# Designing an antibody Fv against holo-[acyl-carrier-protein] synthase

The target was holo-[acyl-carrier-protein] synthase from Actinomycetota, the enzyme that attaches a phosphopantetheine arm to acyl carrier protein.

Target sequence: MSAIGLDLLEIDRLERALERRPRLAQRLFTDAERAYAASKARPAQHLAARFCAKEAVAKALRLQAWSWQDIEVVGGPDGARVVLRGGLAGLGADVDVSLTHSRGMAGAVALVR

Starting Fv, heavy and light variable domains: VH: EVQLVESGGGLVQPGGSLKLSCAASGFDDDDYIMNWVRQAPGKGLEWVARIQNELQSYDTYYADSVKDRFTISRDDSKNTAYLQMNNLKTEDTAVYYCAREEFFPPYGMSYWGQGTLVTVSS VL: QTVVTQEPSLTVSPGGTVTLTCGSSTGAITQGSNANWVQQKPGQAPRGLIGSVTNRFSGTPARFSGSLLGGKAALTLSGVQPEDEAEYYCLLLHNNLWVFGGGTKLTVL

This is the structural model for those sequences.
């Protein structure tokens, strides 16, 4: 049975929160996700899209608790994909994601296959 | 030292209103989710309302028994959450606790206040 | 409407081991079900013990452990002390709404 999750976030909202709280980025994102975003011209939009992807995945899987580190978005030449780690790895779930931004908003959709 | 302090309880007549406050101090963040939980005399705990943090757009949720009568809100500049209670009924008589819910693992209601008593009686 | 079911009461001798259970009317509890355990002693405010099914909050004594047991959340007290006599509530987050169980009164004698 397919399930869908969606999330939207103002990029500036995340950026201000990260500036205000120095350790927040490390709590929300894996080392690899932060390194990917840092390699881009506008890191905040890539982090905001990944935040949305994690929220969308959690909604699609109906998770009521999860570690932000356990939903990892991995970039690639064919687009982003999700790897479930740690306590989520045992779910055996296959989840597709699509990430986007427009103007000052980031968004993501997740589809459980 | 971390603390949650409720205030604003008291005696009110049926149909009346009260506004409760929950002041958080000693925490180094405002990423928490806040809950109100009540306990009628001699009864168990009953969840009342929940407000998420800024990154989750301050979304609010209510128990059916209080929906449309109670409103939860928060002011992060004061580290304070509120519960506006309107059209109070005798069955709303309880000790009202605020409980900090963690946004990061371990998730759940980690810290509780000492409670404030609301008595709805004529 | 979600119902959370707990044993109404349990008895254990000092030094003994007891397991409290928590079931959900909506199905089996899993690690992704945000189940919590809360202790309340007479005349006192509640105290959070366990979050995310298995994780002790800061200050929770090591004799308290959370687990999954047969599709239920479980709280196990090993080496029970007289001061553990209290009411223990399970609560579940389901669709952004918390639901408390009826509580288990633990008697230590």
């Amino acid at each position: 049975m397919s399930a869908i999750g969606l999330d939207l976030l103002e990029i500036d909202r995340l950026e201000r929160a990260l500036e205000r709280r120095p350790r927040l980025a490390q709590r929300l994102f894996t080392d690899a996700e932060r390194a990917y975003a840092a390699s881009k011209a506008r890191p905040a939009q890539h982090l905001a899209a990944r935040f949305c992807a994690k929220e969308a995945v959690a909604k699609a899987l109906r998770l009521q608790a999860w570690s932000w580190q356990d939903i990892e978005v991995v970039g690639g030449p064919d687009g982003a994909r999700v790897v479930l780690r740690g306590g989520l790895a045992g779910l055996g779930a296959d989840v597709d994601v699509s990430l986007t931004h427009s103007r000052g908003m980031a968004g993501a959709v997740a589809l459980v296959r | 030292e971390v603390q949650l302090v409720e205030s604003g309880g008291g005696l009110v007549q049926p149909g009346g209103s009260l506004k409760l406050s929950c002041a958080a101090s000693g925490f180094d963040d405002d990423d928490y989710i806040m809950n109100w939980v009540r306990q009628a005399p001699g009864k168990g705990l009953e969840w009342v309302a929940r407000i998420q943090n800024e990154l989750q757009s301050y979304d609010t949720y209510y128990a059916d028994s209080v929906k449309d009568r109670f409103t939860i809100s928060r002011d992060d500049s004061k580290n304070t959450a509120y519960l506006q209670m309107n059209n109070l009924k005798t069955e709303d008589t309880a000790v009202y606790y605020c409980a900090r819910e963690e946004f990061f693992p371990p998730y759940g209601m980690s810290y509780w206040g000492q409670g404030t008593l609301v008595t709805v009686s004529s | 409407q979600t119902v959370v079911t707990q044993e109404p009461s349990l008895t254990v001798s000092p030094g003994g081991t007891v397991t409290l259970t928590c079931g959900s009317s909506t199905g089996a509890i899993t690690q992704g079900s945000n189940a919590n355990w809360v202790q309340q002693k007479p005349g006192q405010a509640p105290r959070g013990l366990i979050g995310s099914v298995t994780n002790r909050f800061s200050g929770t004594p090591a004799r308290f452990s959370g687990s999954l047991l047969g599709g239920k959340a479980a709280l196990t007290l090993s080496g029970v002390q007289p001061e553990d006599e209290a009411e223990y509530y399970c609560l579940l987050l389901h669709n952004n709404l918390w639901v408390f169980g009826g509580g288990t009164k633990l008697t230590v004698l």

Numbering runs sequentially along each chain, and binder residues are labelled heavy or light. All structures and binding changes here were computed predictions, and none was measured.

The site had two main parts. On a helical face, target R13, R20, R21 and R27 lay among hydrophobic residues, including target L14, L24, L28, F51 and W68. The starting design met this face with acidic and nonpolar side chains from its three heavy CDR loops. Nearby, a loop containing target Q64 to S67 lay against CDR-H3 and CDR-L1. Each trial made one substitution in the working design, the best variant up to that point.

## 1. Heavy D31L

Following heavy D31L, the complex was predicted to be more stable. In CDR-H1, the aspartate had rested against target R21 and formed a salt bridge with it. Leucine gave up the charge pair but kept the packing and also reached target L24. Elsewhere, heavy D29 gained a salt bridge to target R27, heavy E54 gained one to target R21, and heavy L55 met target A17.

A nonpolar side chain probably suited this spot because it could cover target L24 while other acidic residues paired with the arginines. The substitution was kept.

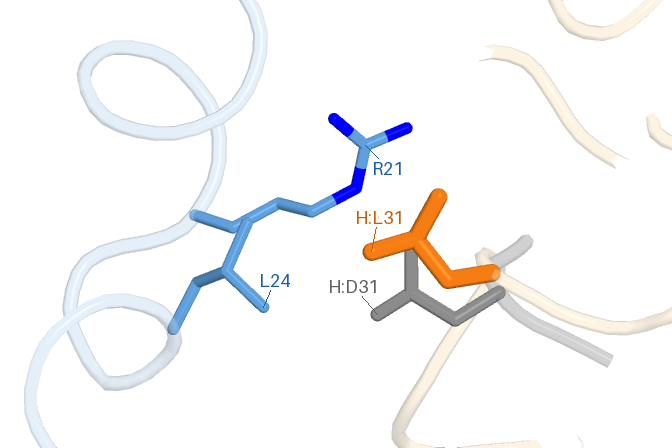
Heavy D31L beside target R21 and L24, with the old side chain gray, the new one orange and target residues blue. Here and below, any dashes link polar atoms that lie close in one sampled model; the description keeps to bonds found in a majority of the models.

## 2. Heavy L55Y

Relative to the working design, heavy L55Y made the Fv a far poorer predicted binder. The CDR-H2 leucine had nestled against target L14, A17 and F51. With tyrosine, the complex could not be modelled reliably, so there were no new contacts to interpret. A larger ring with a polar hydroxyl may have been too much for this hydrophobic patch. Leucine stayed.

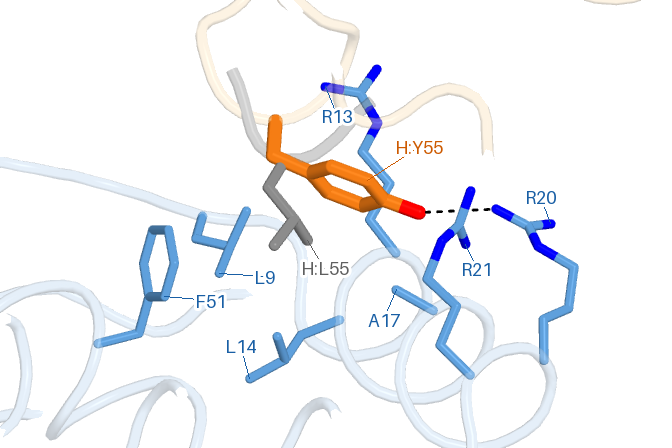
Heavy L55Y with surrounding target residues, including L14, A17 and F51.

## 3. Heavy Q56K

With heavy Q56K, predicted binding improved. The CDR-H2 glutamine had made no lasting contact, whereas lysine lay against target E55 and formed a salt bridge with it. This charge pair apparently outweighed the loss of packing between heavy E54 and target R13. Even an arginine-rich site can offer an acidic partner. The lysine joined the working design.

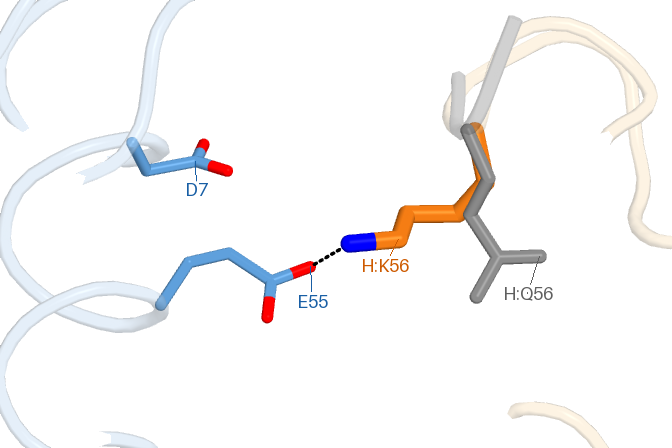
Heavy Q56K near target D7 and E55.

## 4. Heavy E54D

In the modelled complex, the heavy E54D variant bound about as favorably as the working design. The CDR-H2 glutamate had formed salt bridges with target R20 and R21. Aspartate, one carbon shorter, kept the latter and the backbone hydrogen bond to target R13. The bridge to target R20 disappeared, as did the contact between heavy L55 and target A17, suggesting that neither was essential. Glutamate was retained.

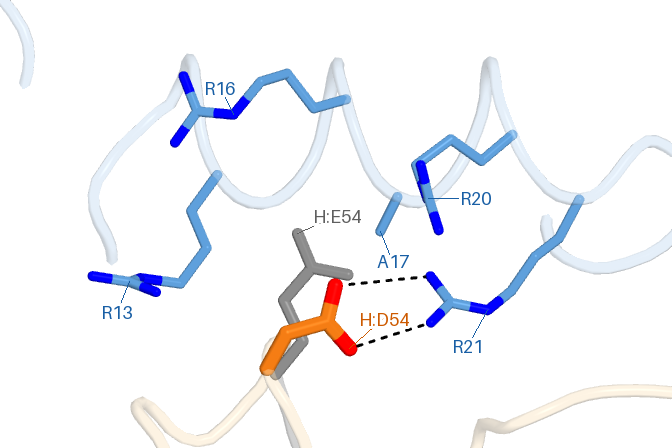
Heavy E54D among target R13, R16, A17, R20 and R21.

## 5. Heavy K56V

After heavy K56V, the computed complex was less stable. The short, neutral valine only grazed target E55, where lysine had supplied both packing and a salt bridge. Glutamine had also fared worse than lysine, so the position seemed to need positive charge as well as reach. Lysine stayed.

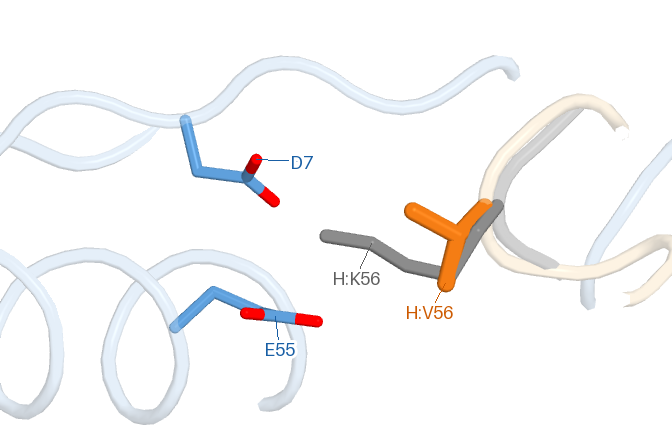
Heavy K56V near target D7 and E55.

## 6. Heavy L31D

Compared with the working design, heavy L31D gave a poorer predicted binder. The restored aspartate regained its salt bridge to target R21 but lost contact with target L24. The bridges from heavy D29 to target R27 and from heavy E54 to target R21 also vanished. This mirrored the first trial, now with heavy K56 present, and suggested that one salt bridge can cost more than it supplies. Leucine was retained.

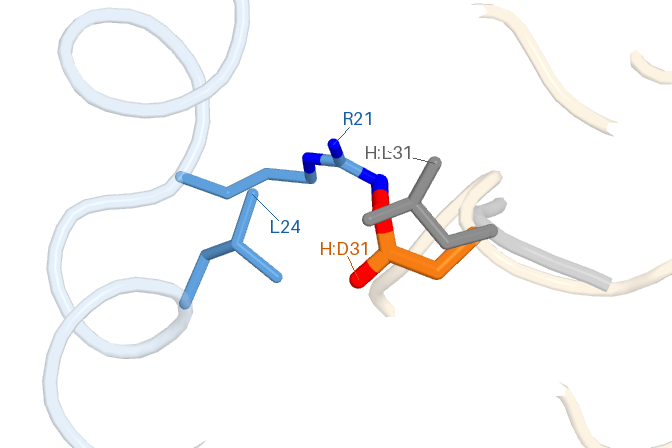
Heavy L31D beside target R21 and L24.

## 7. Heavy Y107R

For heavy Y107R, binding was predicted to improve. Like the tyrosine before it, this CDR-H3 arginine lay against target A65 and W66 and hydrogen-bonded to the latter's backbone. The gains appeared on the other chain, where light Q31 and light N34 formed hydrogen bonds to the backbones of target G87 and Q64, respectively.

The arginine's own contacts did not explain the result, although it may have let CDR-L1 settle more closely against the target. The substitution was carried forward.

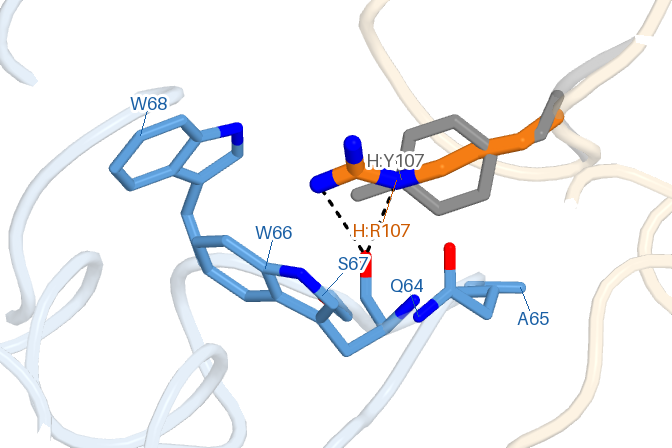
Heavy Y107R along target Q64, A65, W66, S67 and W68.

## 8. Heavy D28H

As modelled, the heavy D28H variant bound about as well as the working design. The CDR-H1 aspartate had only brushed target R23, and histidine found no consistent partner, as might be expected at the rim of an interface. The hydrogen bond from light Q31 to target G87 was lost without evident cost. The working design was unchanged.

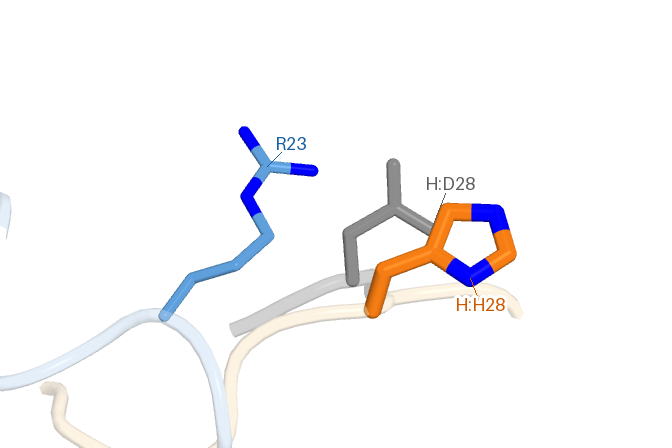
Heavy D28H near target R23.

## 9. Light S33R

Following light S33R, the predicted complex was less stable. Both serine and arginine made only glancing contact with target Q64 and A65 from this CDR-L1 position. However, heavy R107 lost its packing against target A65, and light Q31 lost its bond to target G87. The bulky new side chain may have disturbed its neighbors while adding nothing itself. Serine stayed.

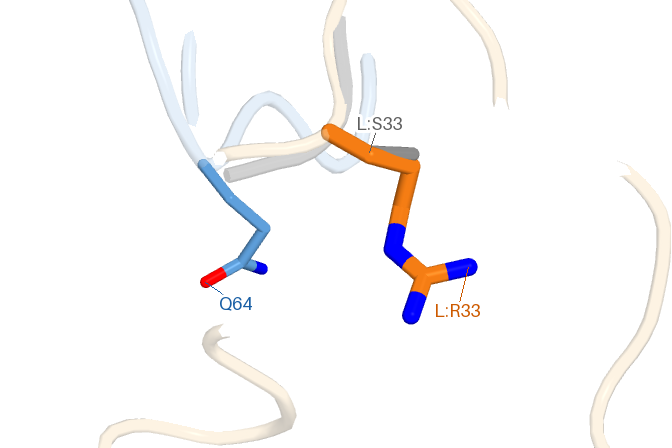
Light S33R beside target Q64.

## 10. Heavy F104Y

Relative to the working design, heavy F104Y gave a roughly equivalent predicted binder. The CDR-H3 phenylalanine had sat among target L24, R27, L28 and W68, and tyrosine kept all but target L28. Meanwhile, heavy D29 gained packing against target R27, heavy L55 met target R13, and the backbone of heavy F103 hydrogen-bonded to target W68. These gains and the loss perhaps balanced. Phenylalanine was retained.

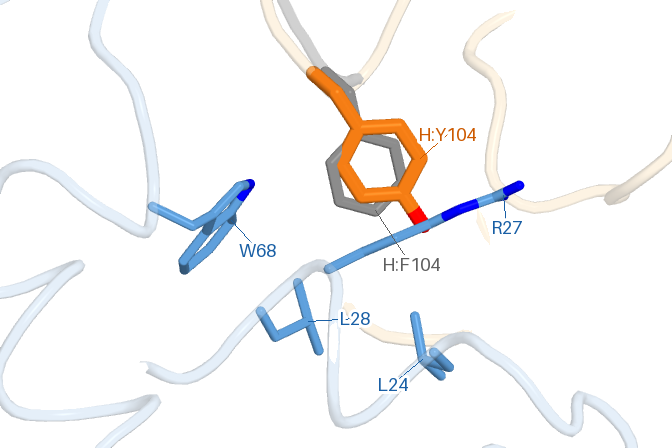
Heavy F104Y among target L24, R27, L28 and W68.

## 11. Light Q31P

With light Q31P, predicted binding was essentially unaffected. The CDR-L1 glutamine had hydrogen-bonded to the backbone of target G87, whereas proline made no persistent contact. That bond therefore seemed to contribute little, and was unlikely by itself to explain the benefit of heavy Y107R. The proline was not adopted.

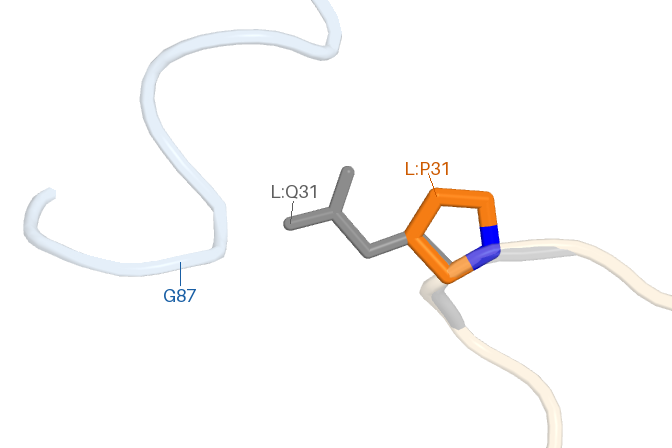
Light Q31P near target G87.

## 12. Light G32N

In the modelled complex, the light G32N variant bound less favorably than the working design. The CDR-L1 glycine had paired backbone to backbone with target Q64 and A65. Asparagine instead hydrogen-bonded to the backbones of target R62 and Q64 and rested against target L63 and Q64. Light Q31 and light N34 both lost their hydrogen bonds to the target.

Heavy K56 also ceased to lie close to the similarly charged target K59, but neither that relief nor the new contacts appeared to repay the loss of the original hydrogen bonds. Glycine stayed.

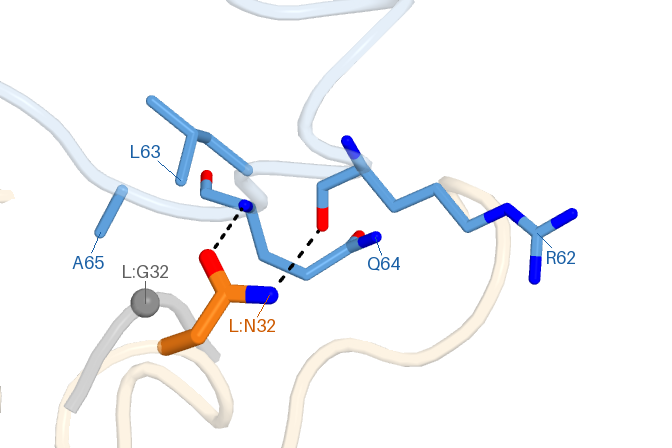
Light G32N along target R62, L63, Q64 and A65.

## 13. Heavy D30Q

After heavy D30Q, the complex was predicted to be about equally stable. The CDR-H1 aspartate had formed a salt bridge with target R21, which glutamine scarcely reached, while heavy L55 gained contact with target R13. The bridge may have been dispensable because heavy E54 also paired with target R21. Aspartate was retained.

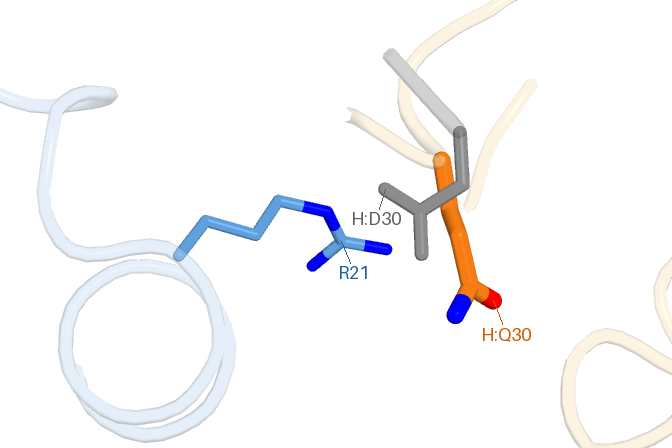
Heavy D30Q beside target R21.

## 14. Light G32L

Compared with the working design, light G32L gave a similar predicted binder. Leucine preserved glycine's backbone pairing with target Q64 and A65 and added packing against target L63 and L91, while light Q31 lost its bond to target G87. Since leucine was tolerated, asparagine had probably suffered from its altered hydrogen bonding more than from its size. The extra packing brought no clear gain, and glycine stayed.

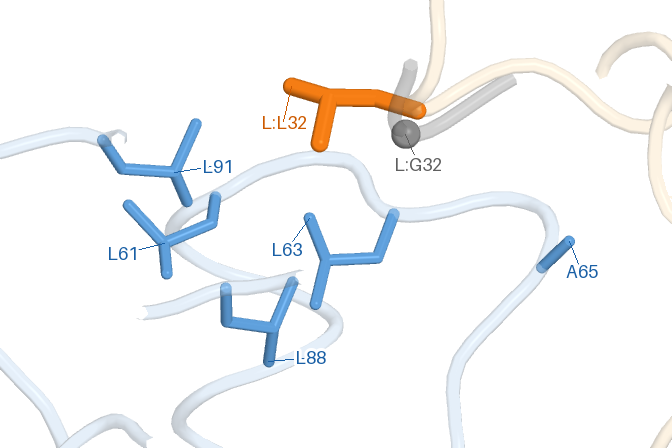
Light G32L among target L61, L63, A65, L88 and L91.

## The final design and what the target favored

The best design carried heavy D31L, heavy Q56K and heavy Y107R. It was predicted to bind far better than the start, and its interface was modelled with confidence.

Final sequence: VH: EVQLVESGGGLVQPGGSLKLSCAASGFDDDLYIMNWVRQAPGKGLEWVARIQNELKSYDTYYADSVKDRFTISRDDSKNTAYLQMNNLKTEDTAVYYCAREEFFPPRGMSYWGQGTLVTVSS VL: QTVVTQEPSLTVSPGGTVTLTCGSSTGAITQGSNANWVQQKPGQAPRGLIGSVTNRFSGTPARFSGSLLGGKAALTLSGVQPEDEAEYYCLLLHNNLWVFGGGTKLTVL

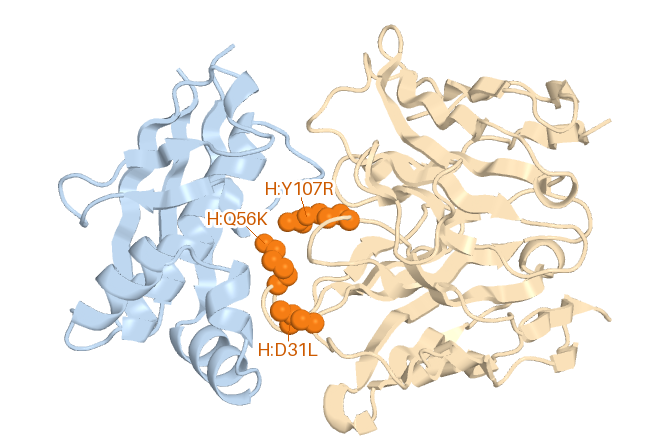
The final complex, with the target pale blue, the binder pale orange and side chains that differ from the start as orange spheres.

On the helical face, the predictions favored hydrophobic packing bordered by complementary charges. Leucine suited heavy 31, against target R21 and L24, and heavy 55, against target L14, A17 and F51. Either phenylalanine or tyrosine served at heavy 104, beside target L24 and W68. Heavy D29, D30 and E54 paired with target arginines, although some individual bridges were expendable. Heavy 56 favored lysine, which bridged both target D7 and E55 in the final model.

Along the target loop, the predictions favored arginine over tyrosine at heavy 107. At light 32, they favored keeping the backbone pairing with target Q64 and A65, as glycine and leucine did. They argued against aspartate at heavy 31, glutamine or valine at heavy 56, asparagine at light 32, arginine at light 33 and, most strongly, tyrosine at heavy 55.